Designing a nanobody against a Rhodococcus DUF3263 domain-containing protein

Target, possibly one domain of the full protein: MMNDSIIEDARILEYARRWLPYGGGNSGDLLVEFGMTPACYVARLGKILDGLAARHLEPHVRTQLREFVTNHAHRAR

Starting nanobody (VHH): EVQLVESGGGLVQPGGSLRLSCAASGFTISSYSASWVRQAPGKGLEWIGTIYDDGSTKYNPSLKSLVTISRDNSKNTLYLQMNSLRAEDTATYYCAAYIYYYSGGRYRAGSYWGQGTTVTVSS

Co-folded model of the target and the binder:
């Protein structure tokens, strides 16, 4: 249960890191990979960045991911 | 070239079961995430579930008790088992794969979709 959540968080975080230099991922890929709308993905990524899975990130990567989440948080509507 | 071809659709009575197949070519199905998605007439796409490269699965919570995704790596084929089918499960069913690779100094990605197979649940 806890291991499954940690594994899923790691997958989401790795996806986010991979596509950050290119402006983030796209909605079609999020649907296929995670079954998520862009709004759901952004909300989930925000929670992951506040948790233990994100503790190993380089500070500049974490900052850029938080900026990405902030810039796209209105999609949650 | 990357191709996904669904099969096994057809007419089934309410309460019945059906197994759909998705034959992959041009890539190894177990190396990437692959998923099933459906579209009922006049509706948007509904994600059913994804099987990851390590074999673990994730499902749409509203469908989790009714579906099972599996694969046979020796046949390079993805499966969707559906049980207790109802009229609302009438849809075109697609398999899709998220394929990414590094080329030309950058990551590239594409979601590749089959043409779909139609399931009709009717008395």
């Amino acid at each position: 249960m806890m291991n499954d959540s940690i594994i899923e968080d790691a997958r989401i975080l790795e996806y986010a890191r991979r596509w950050l230099p290119y402006g983030g991922g796209n909605s079609g890929d999020l649907l296929v990979e995670f079954g998520m709308t862009p709004a759901c993905y952004v909300a989930r990524l925000g929670k992951i960045l506040d948790g233990l899975a994100a503790r190993h990130l380089e500070p500049h990567v974490r900052t850029q991911l938080r900026e990405f989440v902030t810039n796209h948080a209105h999609r949650a509507r | 070239e990357v191709q996904l071809v669904e099969s096994g659709g057809g007419l089934v009575q309410p309460g019945g079961s059906l197994r759909l197949s998705c034959a992959a070519s041009g890539f190894t199905i177990s190396s990437y995430s692959a998923s099933w998605v459906r579209q009922a007439p006049g509706k948007g796409l509904e994600w059913i579930g994804t099987i990851y490269d390590d074999g673990s699965t994730k499902y749409n919570p509203s469908l989790k008790s009714l579906v099972t995704i599996s694969r046979d790596n020796s046949k390079n084929t993805l499966y969707l088992q559906m049980n207790s089918l109802r009229a609302e499960d009438t849809a075109t069913y697609y398999c899709a794969a998220y394929i990414y690779y590094y080329s030309g100094g950058r990551y590239r990605a594409g979601s590749y979709w089959g043409q779909g197979t139609t399931v009709t649940v009717s008395s």

The site is mostly helical. A hydrophobic patch, target L31, V32 and F34, meets the nanobody's framework. Target E8 and R11 pair with opposite charges in CDR2, while CDR3 covers target Y15, R18, W19, Y22 and D29. Residues not marked as the target's belong to the binder, and numbering is sequential along each chain rather than by an antibody scheme.

All structures and binding outcomes here are computed, not measured. Each variant is built on and compared with the reference, the best design so far.

1. Can I order Y52Q+Y100E without worrying about losing binding? Y52 lies against target R11 and E33, hydrogen-bonding to the latter's backbone, and Y100 hydrogen-bonds to target R18. Result: No, predicted binding drops. The variant cannot be placed reliably. Losing two aromatic contacts may be the cause, but their effects cannot be separated.

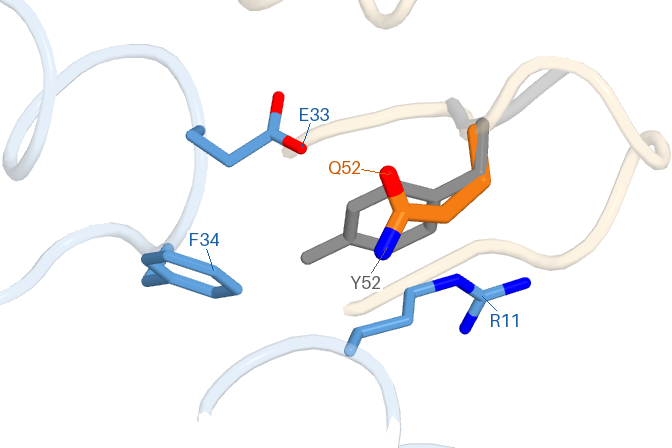
Y52Q overlaid on the reference pose, with the old side chain gray, the new one orange, and target R11, E33 and F34 blue. The close-ups each come from a single predicted structure, whose polar contacts are dashed; the discussion ignores those that don't recur across predictions.

2. Is the K58R+Y98M variant a weaker or stronger partner for the target? K58 forms a salt bridge with target E8 and a hydrogen bond to the target F34 backbone. Y98 touches target Y15 and D29 and hydrogen-bonds to target W19. Result: Stronger, by prediction, and it becomes the reference. R58 keeps the lysine's contacts, while M98 settles against target D29, V32 and E33. V37 also reaches target L31. Flexible methionine may fit better here, though neither change is tested alone.

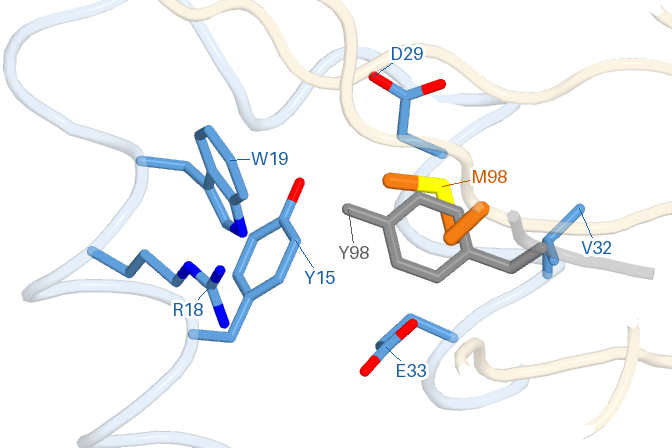
Y98M among target Y15, R18, W19, D29, V32 and E33.

3. S31D+M98Y: keep or toss, binding-wise? S31, in CDR1, has no lasting target contact, while M98 touches target D29, V32 and E33. Result: Toss; modelled binding worsens sharply. No dependable structure emerges. The restored ring may fit poorly in this version of CDR3, but the aspartate could also contribute.

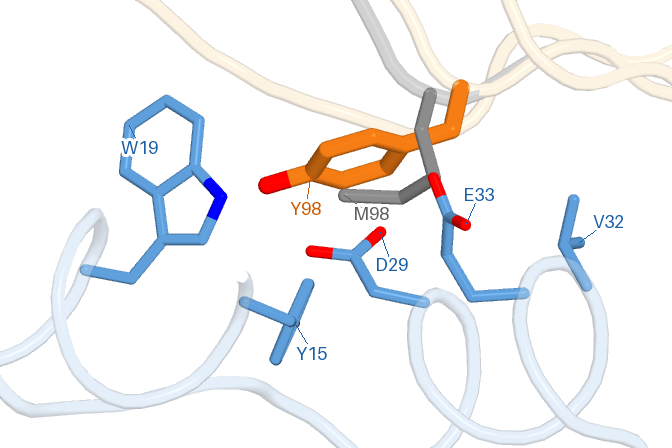
M98Y beside target Y15, W19, D29, V32 and E33.

4. What's the binding outcome of R108Y+G110T? In CDR3, R108 grazes target Y22 and G110 grazes target D29. Result: A predicted reduction. Y108 finds no stable partner, T110 still only brushes target D29, and M98 loses target V32, although Y107 gains contacts. Replacing glycine with a branched residue may strain the loop, but that change is not isolated.

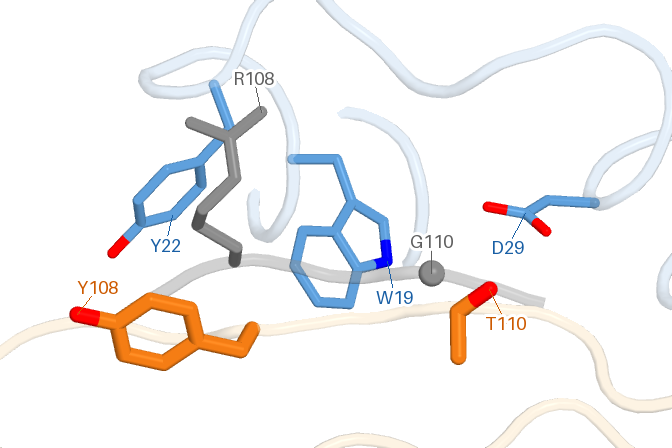
R108Y+G110T near target W19, Y22 and D29.

5. Does A109G bring about stronger binding than that of the reference? A109, in CDR3, rests against target W19. Result: Yes, much stronger binding is predicted, and this becomes the reference. G109 hardly touches that tryptophan, but Y100 gains a hydrogen bond to target R18, Y107 packs against the same arginine, and S35 bonds to the target V32 backbone. Glycine's small size and backbone freedom probably let other residues seat better.

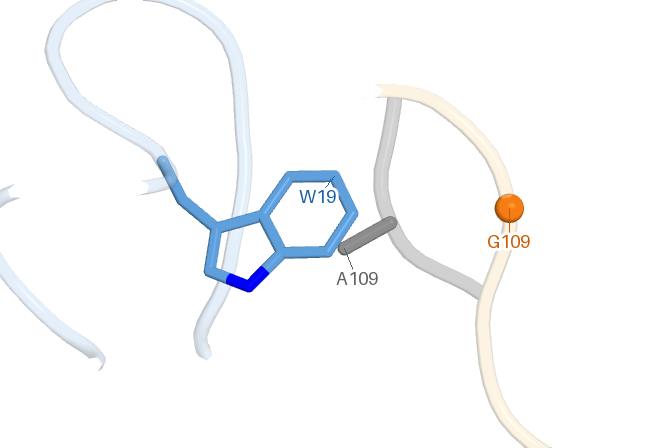
A109G next to target W19.

6. Can I order Y52N+R106L without risking binding? Y52 contacts target R11 and the target E33 backbone, and R106 leans on target Y22. Result: No, binding is expected to fall steeply. N52 still touches target R11 but loses the backbone bond, and L106 only skims target P21 and Y22. Despite a new salt bridge from D53 to target R11, S33 and S56 lose their hydrogen bonds. Both shorter side chains may leave the interface less well filled.

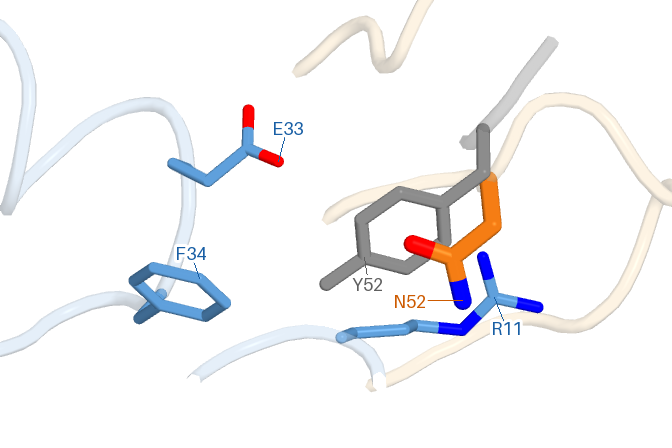
Y52N with target R11, E33 and F34.

7. Is the Y52E variant a weaker or stronger partner? Only the CDR2 tyrosine contacting target R11 and E33 changes. Result: Far weaker, the prediction suggests. There is no trustworthy pose to inspect. Glutamate could in principle pair with target R11, but it removes the ring and brings negative charge near target E33, either of which may hurt.

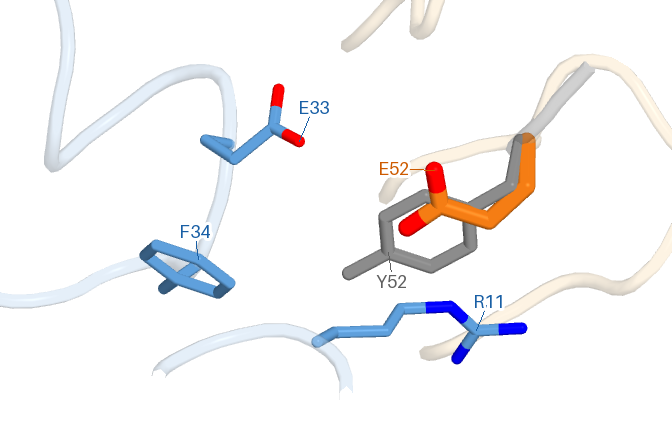
Y52E overlaid on the reference pose, with target R11, E33 and F34.

8. S31D: keep or toss? S31 makes no consistent contact with the target. Result: Either; predicted binding is essentially unaffected, and the reference keeps serine. D31 also finds no partner, which probably explains why the added charge is tolerated.

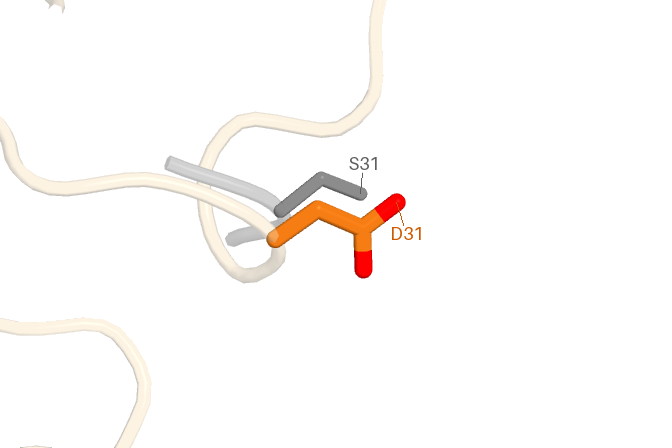
S31D, with no target residue near enough to draw.

9. What's the binding outcome of S31D+M98Y now that the reference carries G109? S31 has no partner, and M98 lies against target D29, V32 and E33. Result: No meaningful shift is predicted, so the reference stands. Y98 touches target Y15, D29 and E33 and hydrogen-bonds to target R18 and W19, perhaps offsetting bonds lost by S35 and S111. The same pair fares far worse in variant 3, suggesting that G109 helps the loop accommodate tyrosine.

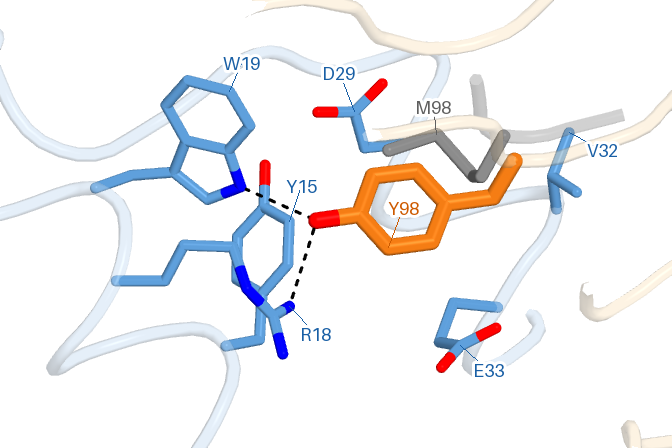
M98Y among target Y15, R18, W19, D29, V32 and E33.

10. Does I29L+M98F bind more strongly than the reference? I29, in CDR1, has no regular target contact, while M98 spans target D29, V32 and E33. Result: No, computed binding weakens greatly. L29 remains off the interface. F98 keeps target V32 and E33 but loses target D29. Phenylalanine may impose tyrosine's bulk without its compensating hydrogen bonds, though I29L could also disturb CDR1.

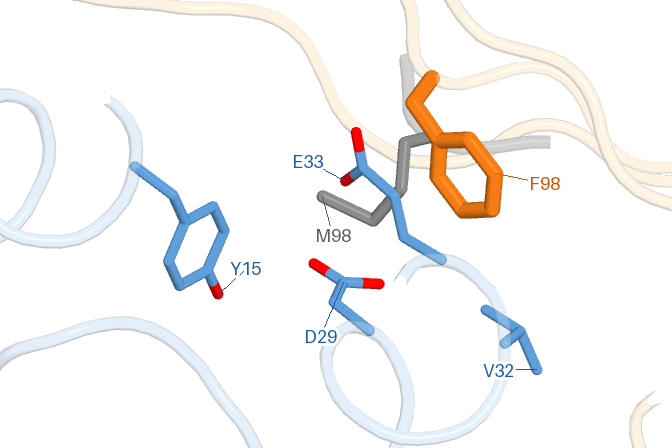
M98F beside target Y15, D29, V32 and E33.

11. Can I order R108L without worrying about binding? R108 now just brushes target W19. Result: No, binding is predicted to drop. L108 makes the same faint contact, while framework W113 loses its packing against target G28. The local contacts do not explain the decline.

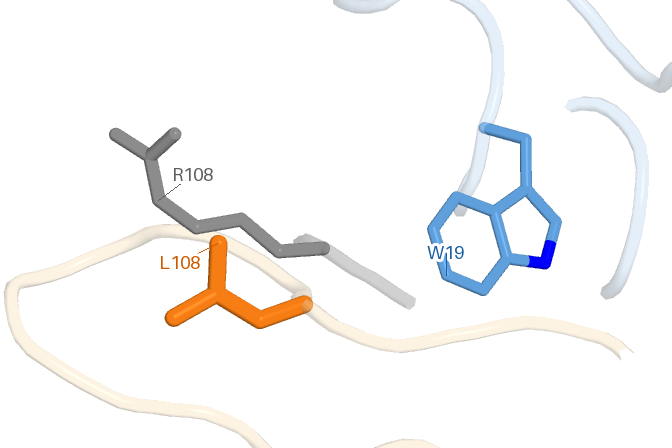
R108L near target W19.

12. Is R58K+Y107E a weaker or stronger partner for the target? R58 pairs with target E8, and Y107 lies against target R18 and W19. Result: Weaker, as modelled. K58 preserves the salt bridge. E107 keeps the packing, adds a salt bridge to target R18 and contacts target Y22. However, Y100 loses its hydrogen bond to target R18, and W113 leaves target G28. These losses may outweigh the gains.

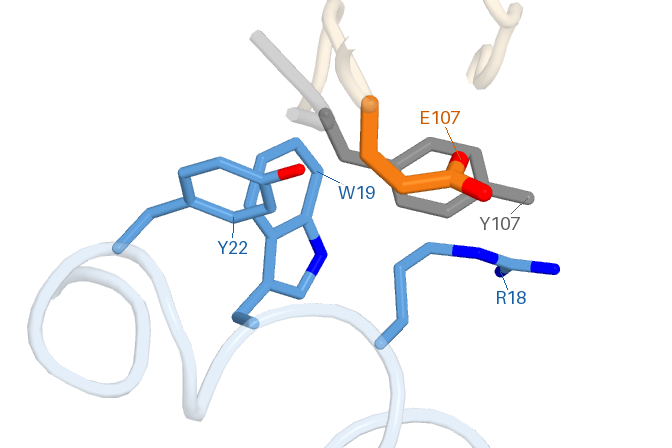
Y107E with target R18, W19 and Y22.

13. S56E+M98N: keep or toss, binding-wise? S56, in CDR2, hydrogen-bonds to target R11, and M98 covers target D29, V32 and E33. Result: Toss; predicted binding is much worse. The binder's position is uncertain. Asparagine may be too short and polar to replace methionine, and glutamate may crowd the neighboring acid D54.

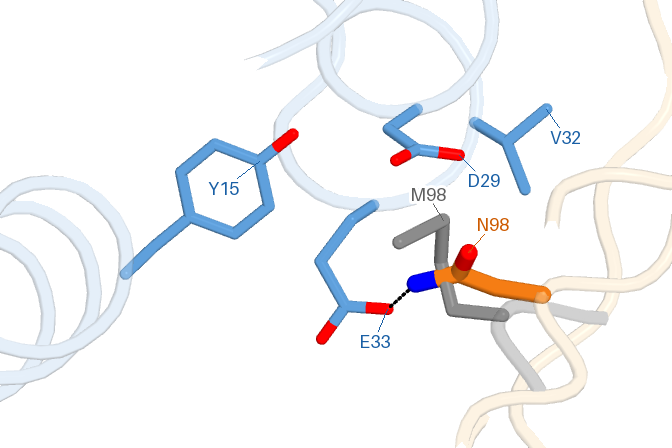
M98N beside target Y15, D29, V32 and E33.

14. What's the binding outcome of M98K+Y100I? M98 sits against target D29, V32 and E33, while Y100 bonds to target R18 and touches target W19. Result: A large predicted reduction. No convincing complex forms in the model. Burying lysine's charge may be costly even near two acids, and isoleucine offers neither tyrosine's ring nor its hydroxyl. Either could be responsible.

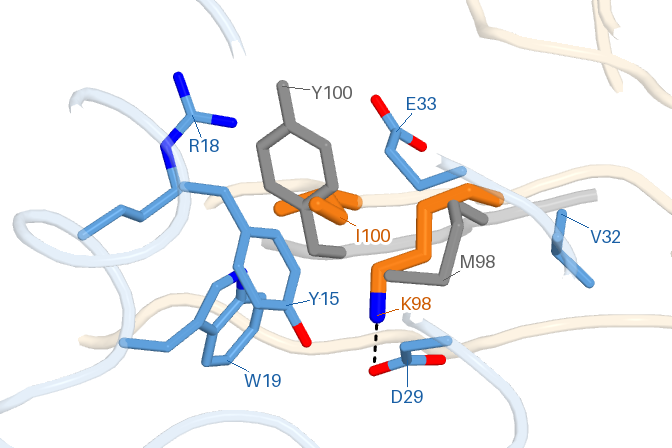
M98K+Y100I among target Y15, R18, W19, D29, V32 and E33.

15. Does Y107E alone bring about stronger binding than the reference? Y107, in CDR3, rests on target R18 and W19. Result: No, modelled binding weakens markedly. E107 again forms its salt bridge, and the Y100 hydrogen bond and W113 contact again disappear. Glutamate may compete with Y100 for target R18 while covering target W19 less well than a ring. This also suggests that R58K is not the problem in variant 12.

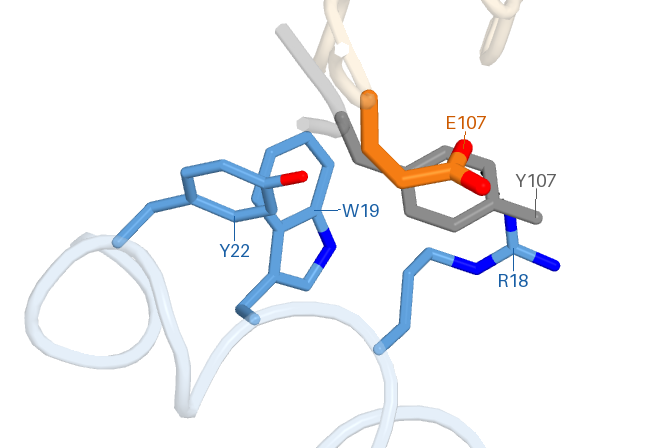
Y107E as a single change, with target R18, W19 and Y22.

16. Can I order R108F without worrying about losing binding? R108 has only a glancing contact with target W19. Result: Yes, binding is expected to hold steady, and the reference is unchanged. F108 touches just as lightly. A positive charge seems unnecessary here, though the contacts do not reveal why phenylalanine is tolerated and leucine is not.

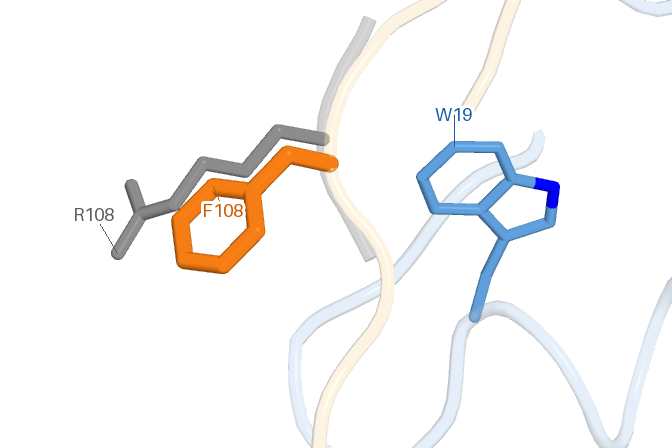
R108F near target W19.

The best design is variant 5, which carries K58R+Y98M+A109G. It is predicted to bind far better than the start, with moderate confidence in its modelled interface.

Final nanobody: EVQLVESGGGLVQPGGSLRLSCAASGFTISSYSASWVRQAPGKGLEWIGTIYDDGSTRYNPSLKSLVTISRDNSKNTLYLQMNSLRAEDTATYYCAAMIYYYSGGRYRGGSYWGQGTTVTVSS

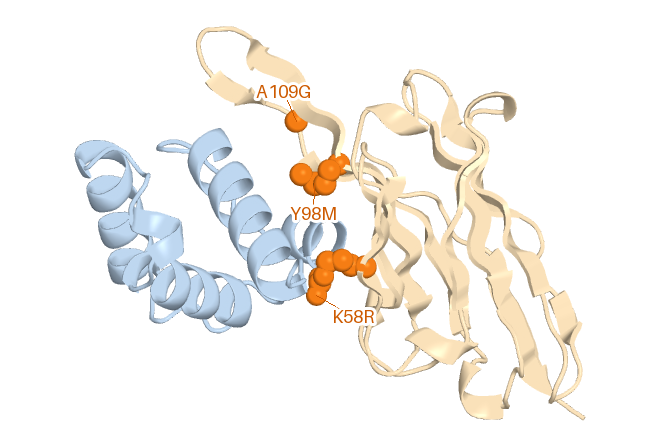
The final complex, with the target pale blue, the binder pale orange, and the side chains changed by K58R+Y98M+A109G as orange spheres.

What does this target want from a binder? The predictions favor hydrophobic cover for target L31, V32 and F34, supplied by V37, L45, W47, A96 and W113. Small polar residues, S33, S35, T50 and S111, add hydrogen bonds around target D29, V32 and E33. In CDR2, the favored design places a positive residue at 58 opposite target E8 and surrounds target R11 with Y52, D54 and S56.

In CDR3, the predictions favor tyrosines at 100 and 107 against target R18 and W19, and glycine at 109, the only change that helps when tried alone. Position 98 suits methionine, or tyrosine when G109 is present. They argue against glutamate at 52 or 107, even with a target arginine nearby, and against leucine at 108. Phenylalanine, asparagine or lysine at 98, and replacements for Y100, also look risky, although that evidence comes only from paired changes.